A tyrosine on a loop of the target, a DUF1963 domain-containing protein, is the hub of this binding site. All three CDRs, the binding loops of the nanobody binder, reach it.

Target sequence: MGASGWEYFVPYQDDLGAALAALRQKVFEAQDYYWDEDEDEDDGDGLRPRPATIDGLWEDERVQEEGTHSILDMHRVLRPGEDPDYGTVQPVQPAEAHRLTGTDRPARAHVQLMEPLAERRWFGRCAVLHDAEGRPQEIWFWGFSGD

Starting nanobody: EVQLVESGGGLVQAGGSLRLFCAASGFTFSISFMAWLRQAPGKRREWVADILDEEVINYADSVKDRFTISRDNAKNTVSLQMNSLKPEDTAIYFCARVKLHPGYRREDPDSSYDYWGQGTQVTVSS

Structure prediction before any mutation:
């Protein structure tokens, strides 16, 4: 993916919001996000403990300033017609995919054509990717880190 | 410590203009989402505008095309230019830093902002 971003490929399901929620939980449980746990104010055992919940991440000042550099910065998938907002994932619409790739059923081969759509921190994207028979195969979630 | 200090409020006749300023300190201003909210007498605090940068700006429908939010990262300030003021714009105006979280909604002043200024009064006479 691009030099300053994050991305994930997950198995297709038709509820994109549920796919986002499951991915966020998986990333949180795996601790696969930026967390500055070894701040040097204490030299022996000064590790900052990770929060017990995703909500707890967003009570942290460093997370508020830096984000998590991961899907955890995203809190919902937009419905058709909704405007992007802080922390939203905007699905690539069929007409948008067709304009960028020549097909309304993009596949992994089209990822580089769509990657530039995520150009701002806090505004993520997702796209349904299709197999050779045109069937939905994966959901690609991606975003810009900027750091 | 985080500080947000508003200024520029005052009394103005309907149709007039005011420019509000918010001086910020104690946090990394340049990457923070900043907002203006207002509270009219007897009303709930309401979102007016917010800004990340010159390309990501949002306005409440009631002020769109009359108010302009801007920021100056070199001076750590956010501003609100208010034109064509109406008596219904009379309120205490607050500068706030946006708090992102899974339940974020800009219209929810109780949970969507983590630091607030003291407010500055704007009074628009008819």
């Amino acid at each position: 993916m691009g030099a300053s971003g994050w991305e994930y490929f997950v198995p297709y399901q038709d509820d994109l919001g549920a796919a986002l929620a499951a991915l966020r939980q998986k990333v949180f449980e795996a601790q696969d996000y930026y967390w500055d746990e070894d701040e040097d104010e204490d030299d022996g055992d000064g590790l900052r403990p990770r929060p017990a919940t995703i909500d707890g991440l967003w009570e942290d000042e460093r997370v508020q300033e830096e984000g998590t550099h991961s899907i955890l910065d995203m809190h919902r998938v937009l419905r058709p017609g909704e405007d992007p907002d802080y922390g939203t994932v905007q699905p690539v619409q069929p007409a948008e995919a067709h304009r960028l790739t020549g097909t309304d059923r993009p596949a992994r081969a089209h990822v580089q054509l769509m990657e530039p759509l995520a150009e701002r921190r806090w505004f993520g994207r997702c796209a349904v990717l299709h197999d050779a028979e045109g069937r939905p195969q994966e959901i690609w979630f991606w975003g810009f880190s900027g750091d | 410590e985080v500080q947000l200090v508003e200024s520029g409020g005052g009394l103005v006749q309907a149709g007039g203009s005011l420019r509000l300023f918010c001086a910020a300190s104690g946090f990394t201003f340049s990457i923070s989402f900043m907002a203006w909210l207002r509270q009219a007498p007897g009303k709930r605090r309401e979102w007016v505008a917010d800004i990340l940068d010159e390309e990501v700006i949002n306005y409440a429908d009631s002020v769109k095309d009359r108010f302009t939010i801007s920021r100056d990262n070199a001076k750590n300030t956010v501003s609100l230019q208010m034109n064509s003021l109406k008596p219904e714009d009379t309120a205490i105006y607050f500068c706030a830093r946006v708090k992102l979280h899974p339940g974020y909604r800009r219209e929810d002043p109780d949970s969507s902002y983590d630091y607030w200024g003291q407010g500055t009064q704007v009074t628009v006479s008819s």

Residues are numbered sequentially along each chain, not by an antibody scheme. The target's tyrosine is Tyr86, and it shares the site with aromatic Trp58, Trp122 and Phe123, several helical glutamates, and the charged loop residues Asp85 and Arg120. Every structure and outcome here is a computer prediction, with nothing measured in the lab.

Each design is compared with the working design, the best so far, and a mutation is carried forward only where stated.

## Design 1: L100V

Leu100 in the binder's CDR3 nestles against the target's Trp58, Tyr86 and Trp122, while its backbone hydrogen-bonds to Gln64. L100V is predicted to impair binding. The variant cannot be placed reliably on the target, but a reasonable inference is that valine is too short to fill the space among these rings.

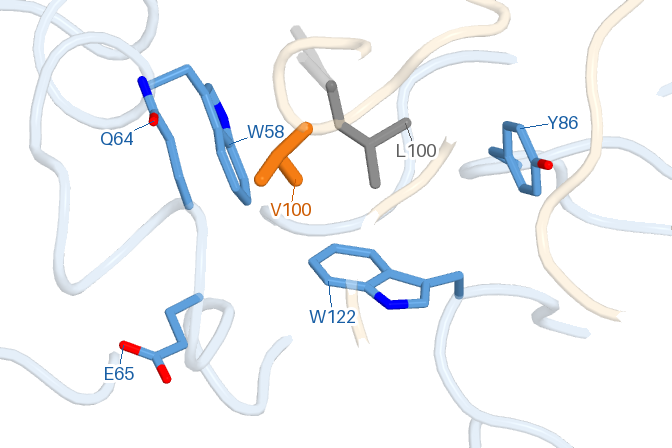
L100V is shown with the old side chain in gray, the new one in orange, and target residues including Trp58, Tyr86 and Trp122 in blue. Only one of the repeated predictions is pictured each time, with dashes for its possible hydrogen bonds; a bond that most other predictions lack is treated as absent in the text.

## Design 2: V56F

V56F enlarges a CDR2 valine that rests against the target's Arg120 and Phe123. The mutation is predicted to be highly advantageous and enters the working design.

Phe56 keeps the contact with target Phe123 and reaches Pro84 and Asp85 instead of Arg120. The broad ring probably spans this surface better than valine, enough to outweigh the loss of a salt bridge between binder Glu55 and target Arg120.

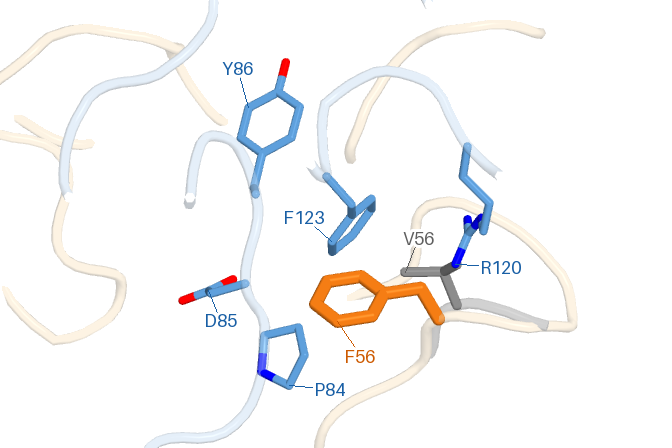
V56F is shown among target Pro84, Asp85, Tyr86, Arg120 and Phe123.

## Design 3: R106Y

Arg106 in CDR3 forms a salt bridge with target Asp85, and R106Y substitutes a neutral ring. This is predicted to be very damaging. No dependable model of the complex emerges, though the loss of the charge pair is the likely cause.

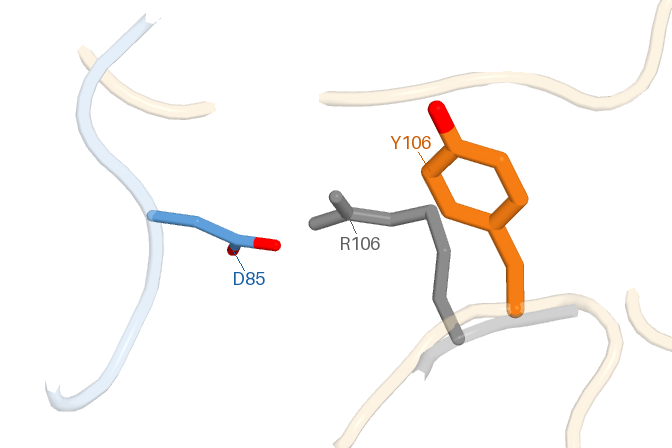
R106Y is shown beside target Asp85.

## Design 4: D53N

Asp53 in CDR2 pairs with target Arg120. D53N keeps roughly the same shape while removing the charge, and it is predicted to be very harmful.

Asn53 finds no stable partner, and the binder's His101 and Pro102 lose their packing against target Trp58. Because the size hardly changes, the result suggests that the negative charge helps seat the nanobody.

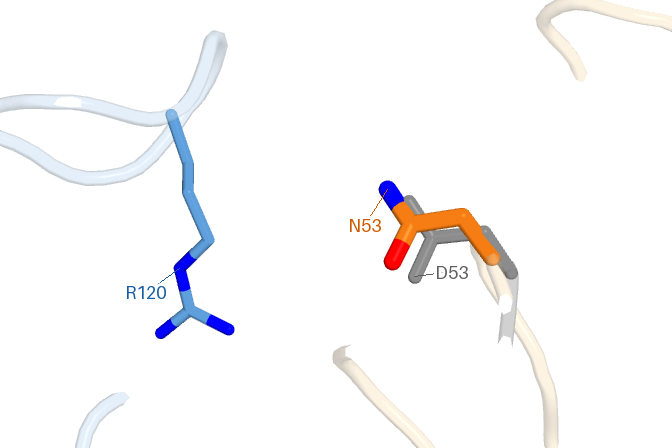
D53N is shown beside target Arg120.

## Design 5: H101I

H101I replaces a CDR3 histidine lying against target Trp58. The change is predicted to be damaging. Ile101 only grazes the target's Trp58 and His75, perhaps because a branched side chain meets tryptophan less snugly than a flat ring does.

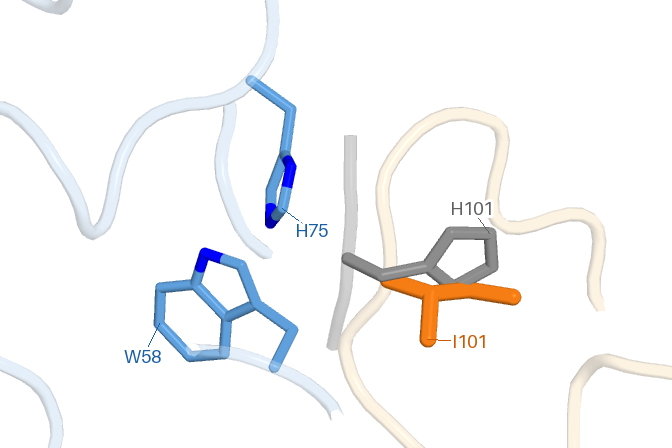
H101I is shown with target Trp58 and His75.

## Design 6: D53Y

D53Y puts a large aromatic residue in place of the binder aspartate that pairs with target Arg120. It is predicted to impair binding.

Tyr53 leans on the target's Arg120 and Phe123 and hydrogen-bonds to the backbone of Arg121. Elsewhere, binder Leu52, Glu55 and Pro102 gain contacts with target Trp122, Arg120 and His75, respectively. These additions may explain why tyrosine costs less than asparagine, yet they apparently cannot replace the charge.

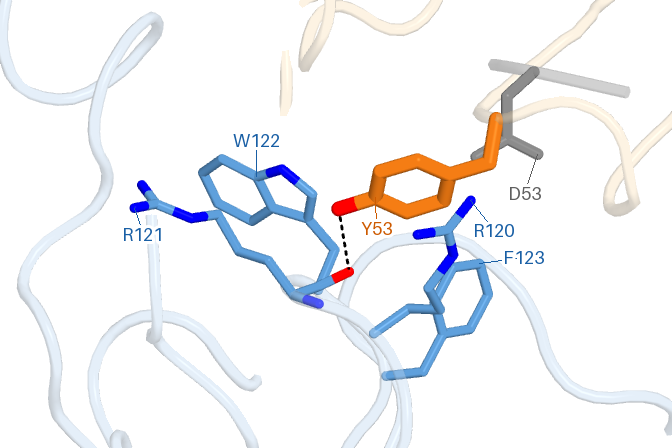
D53Y is shown with target Arg120, Arg121, Trp122 and Phe123.

## Design 7: L100V with Phe56

In the working design, which now has Phe56, binder Leu100 touches the target's His75 as well as Trp58, Tyr86 and Trp122. L100V is predicted to be harmful here too.

Val100 retains those contacts except His75, along with the backbone hydrogen bond to target Gln64, and binder Leu52 now meets target Tyr86. Both valine results suggest that leucine's extra reach matters.

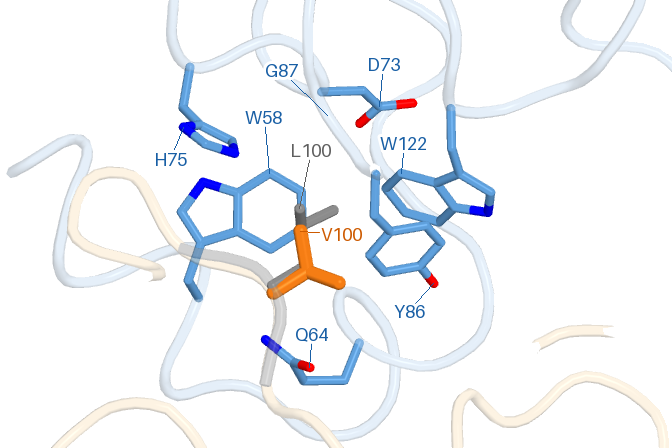
L100V is shown among target residues including Trp58, Gln64, His75, Tyr86 and Trp122.

## Design 8: R97E

R97E reverses the charge of a CDR3 arginine that forms a salt bridge with target Glu61. Binding is predicted to be severely impaired. The modelled placement is too uncertain to interpret, but Glu97 would plausibly repel target Glu61, which already has the binder's acidic Asp114 nearby.

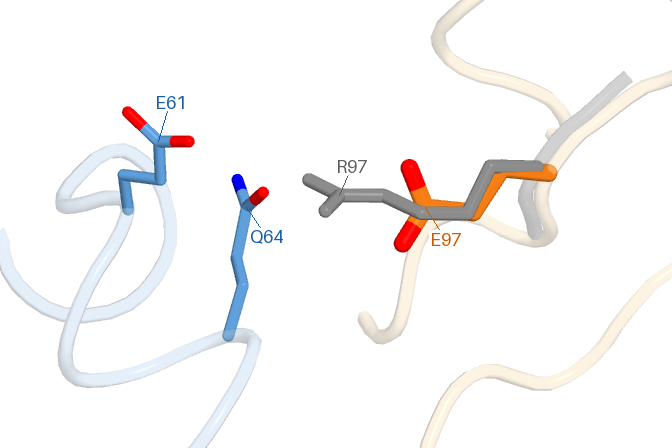
R97E is shown with target Glu61 and Gln64.

## Design 9: F56Y

Binder Phe56 lies against the target's Pro84, Asp85 and Phe123, and F56Y adds a hydroxyl to its ring. The addition is predicted to be highly damaging.

Tyr56 contacts target Arg120 and Phe123, as valine did, and leaves Pro84 and Asp85. The hydroxyl may be hard to accommodate where the phenylalanine sits, forcing the ring to shift.

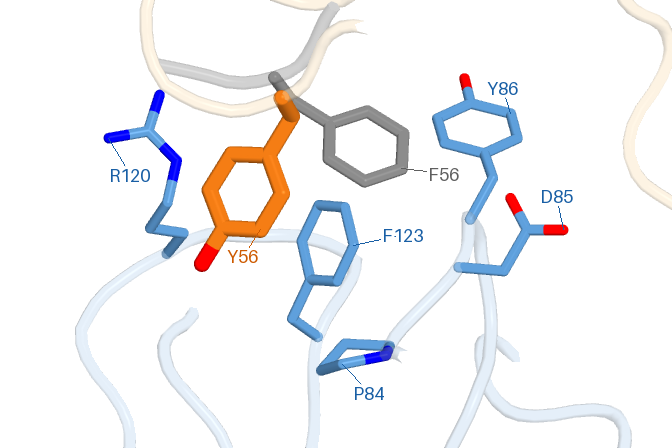
F56Y is shown among target Pro84, Asp85, Tyr86, Arg120 and Phe123.

## Design 10: F33W

Phe33 in CDR1 touches target Tyr86. F33W enlarges the ring system and is predicted to be very harmful. Trp33 still meets Tyr86 and also reaches target Phe123, so the contacts alone do not explain the result. Its bulk may crowd the binder residues gathered around the tyrosine.

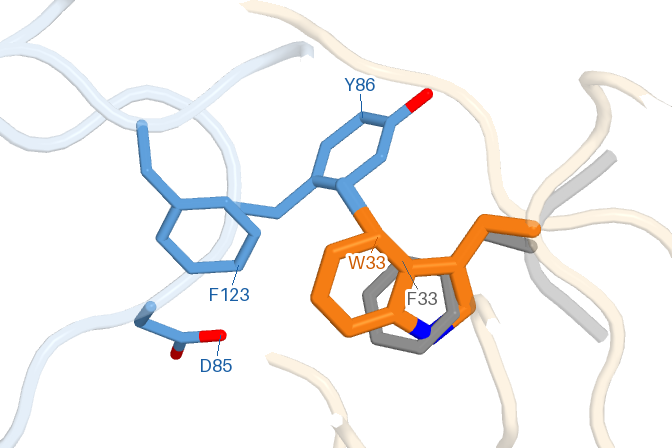
F33W is shown with target Asp85, Tyr86 and Phe123.

## Design 11: F33I

F33I exchanges the same binder ring, next to target Tyr86, for a smaller, branched side chain. This is predicted to improve binding, and Ile33 joins Phe56 in the working design.

Ile33 still touches target Tyr86, which gains a hydrogen bond from binder Asp50 and packing from binder Leu52 and Phe56. In exchange, binder Val98 leaves Tyr86 and Phe56 leaves target Asp85. Taken with the tryptophan result, this suggests that a compact residue lets its neighbors close around the tyrosine.

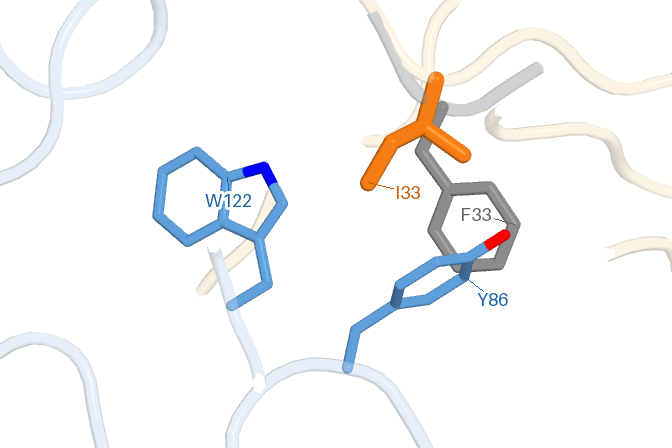
F33I is shown with target Tyr86 and Trp122.

## Design 12: Y104F

Tyr104 in CDR3 also rests on target Tyr86. Removing its hydroxyl with Y104F is predicted to be tolerated, and the working design stays as it is. Phe104 keeps the contact, while binder Leu52 gains one with target Trp122. The ring seems sufficient here.

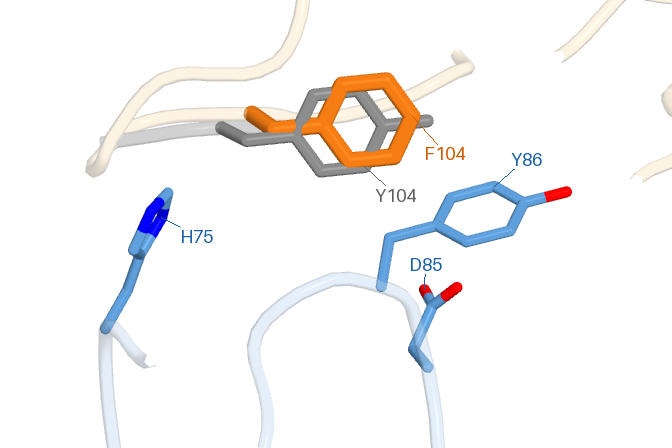
Y104F is shown with target His75, Asp85 and Tyr86.

## Design 13: T28S

Thr28 in CDR1 hydrogen-bonds through its backbone to target Glu65. T28S trims a methyl group and is predicted to be harmless, with no clear gain. Ser28 only brushes Glu65, which suggests that the bond contributes little.

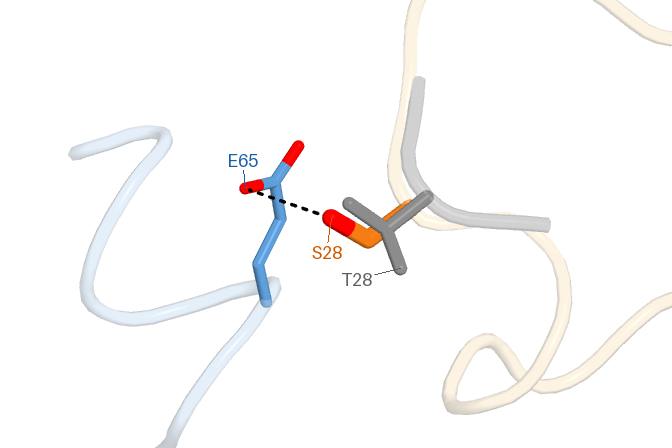
T28S is shown beside target Glu65.

## Design 14: E55A

In the current working design, binder Glu55 again forms a salt bridge with target Arg120. E55A removes the acid and is predicted to leave binding essentially unchanged.

Ala55 scarcely reaches Arg120, and binder Leu52 picks up target Trp122. This salt bridge comes and goes between models, so it is probably dispensable.

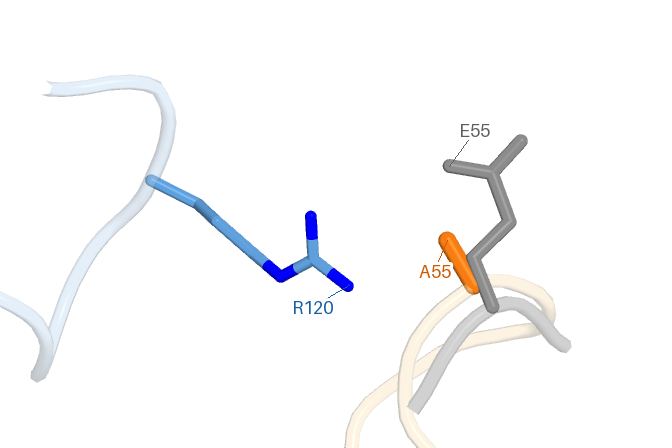
E55A is shown beside target Arg120.

## Design 15: D50M

Asp50 in CDR2 hydrogen-bonds to target Tyr86, and D50M substitutes a longer, nonpolar side chain. The mutation is predicted to impair binding greatly.

Met50 touches Tyr86 without that bond. In CDR3, Tyr104 gains packing and a hydrogen bond with target Asp85, but Arg105 approaches the like-charged target Arg76, and Tyr115 loses its hydrogen bond to target Glu61. A short polar partner for Tyr86 may keep the wider interface aligned.

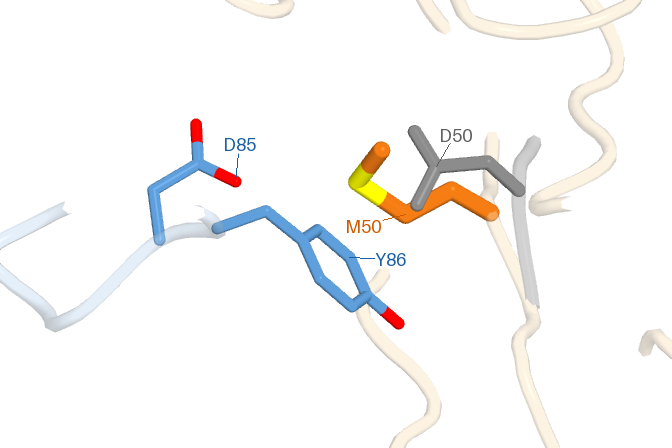
D50M is shown with target Asp85 and Tyr86.

## Design 16: I31R

Ile31 in CDR1 lies against target Glu65, and I31R introduces a long, positive side chain. It is predicted to be helpful and is kept in the working design.

Arg31 forms a salt bridge with target Glu66, and binder Thr28 gains a hydrogen bond to Glu65. Complementing this acidic helix appears to outweigh the closeness of Arg31 to the target's positive Arg121.

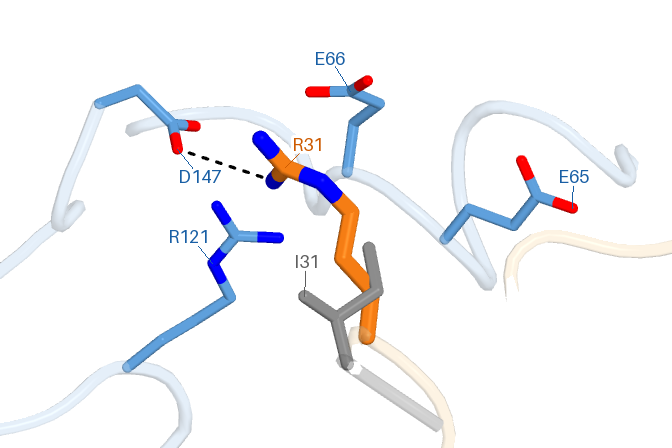
I31R is shown with target Glu65, Glu66, Arg121 and Asp147.

## Design 17: T28H

Binder Thr28 now sits against target Glu65 and hydrogen-bonds to it through both backbone and side chain. T28H is predicted to be tolerated, without a clear advantage. His28 loses the backbone bond but preserves the other interactions, again suggesting a permissive position.

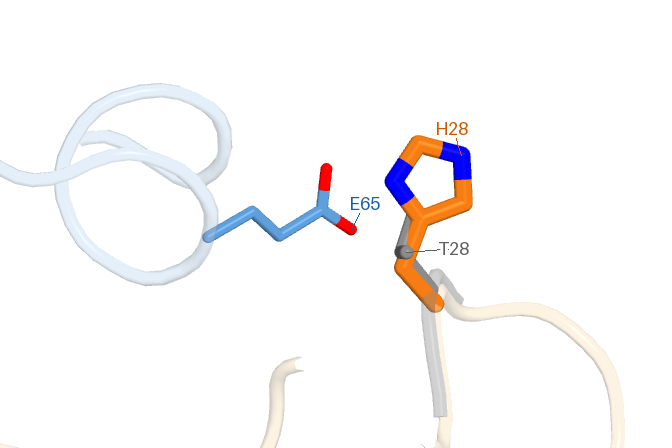
T28H is shown beside target Glu65.

## Design 18: Y104F with Arg31

With Arg31 in place, binder Tyr104 still leans on target Tyr86. Y104F is once more predicted to be harmless, and it is not carried forward. Phe104 makes the same contact, supporting the inference that the hydroxyl is optional.

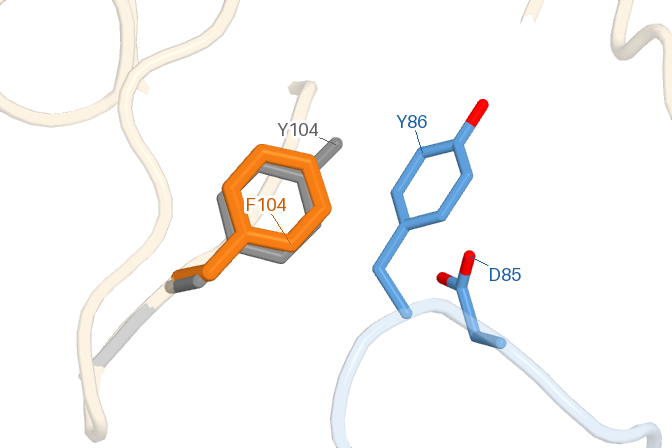
Y104F is shown with target Asp85 and Tyr86.

## The final design

The best design of the series combines V56F, F33I and I31R, and is predicted to bind far better than the starting nanobody, with a confidently modelled interface.

Final sequence: EVQLVESGGGLVQAGGSLRLFCAASGFTFSRSIMAWLRQAPGKRREWVADILDEEFINYADSVKDRFTISRDNAKNTVSLQMNSLKPEDTAIYFCARVKLHPGYRREDPDSSYDYWGQGTQVTVSS

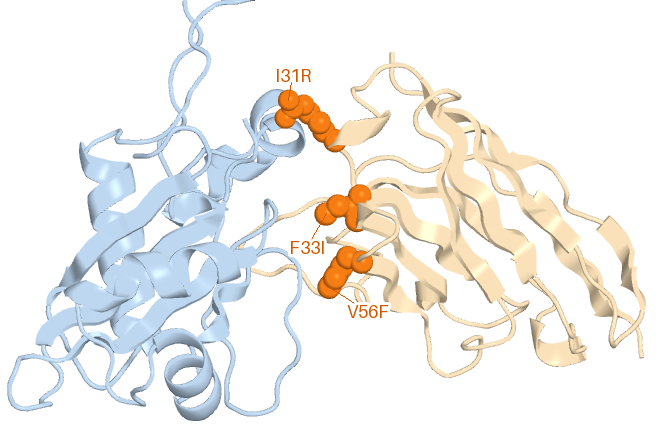
The whole final complex shows the target in pale blue and the binder in pale orange, with side chains that differ from the start as orange spheres.

## What this target wants from a binder

The predictions favor a close but uncrowded fit around target Tyr86. The binder supplies it with compact Ile33, hydrogen-bonding Asp50, and either tyrosine or phenylalanine at position 104. Leucine is preferred to valine at 100, among the target's aromatic rings. Phenylalanine is strongly favored at 56, where it ends up against target Tyr86, Arg120 and Phe123.

Around this core, the predictions favor complementary charges: binder Arg31, Arg97 and Arg106 facing target Glu66, Glu61 and Asp85, respectively. They also favor binder His101 beside target Trp58, and aspartate at binder position 53, although its salt bridge with target Arg120 is absent from the final model. Binder positions 28 and 55 accept the substitutions tried.

The changes to avoid in the binder, by these predictions, are extra bulk at 33, a ring hydroxyl at 56, a nonpolar residue at 50, shortening at 100, isoleucine at 101, and lost or reversed charge at 53, 97 and 106.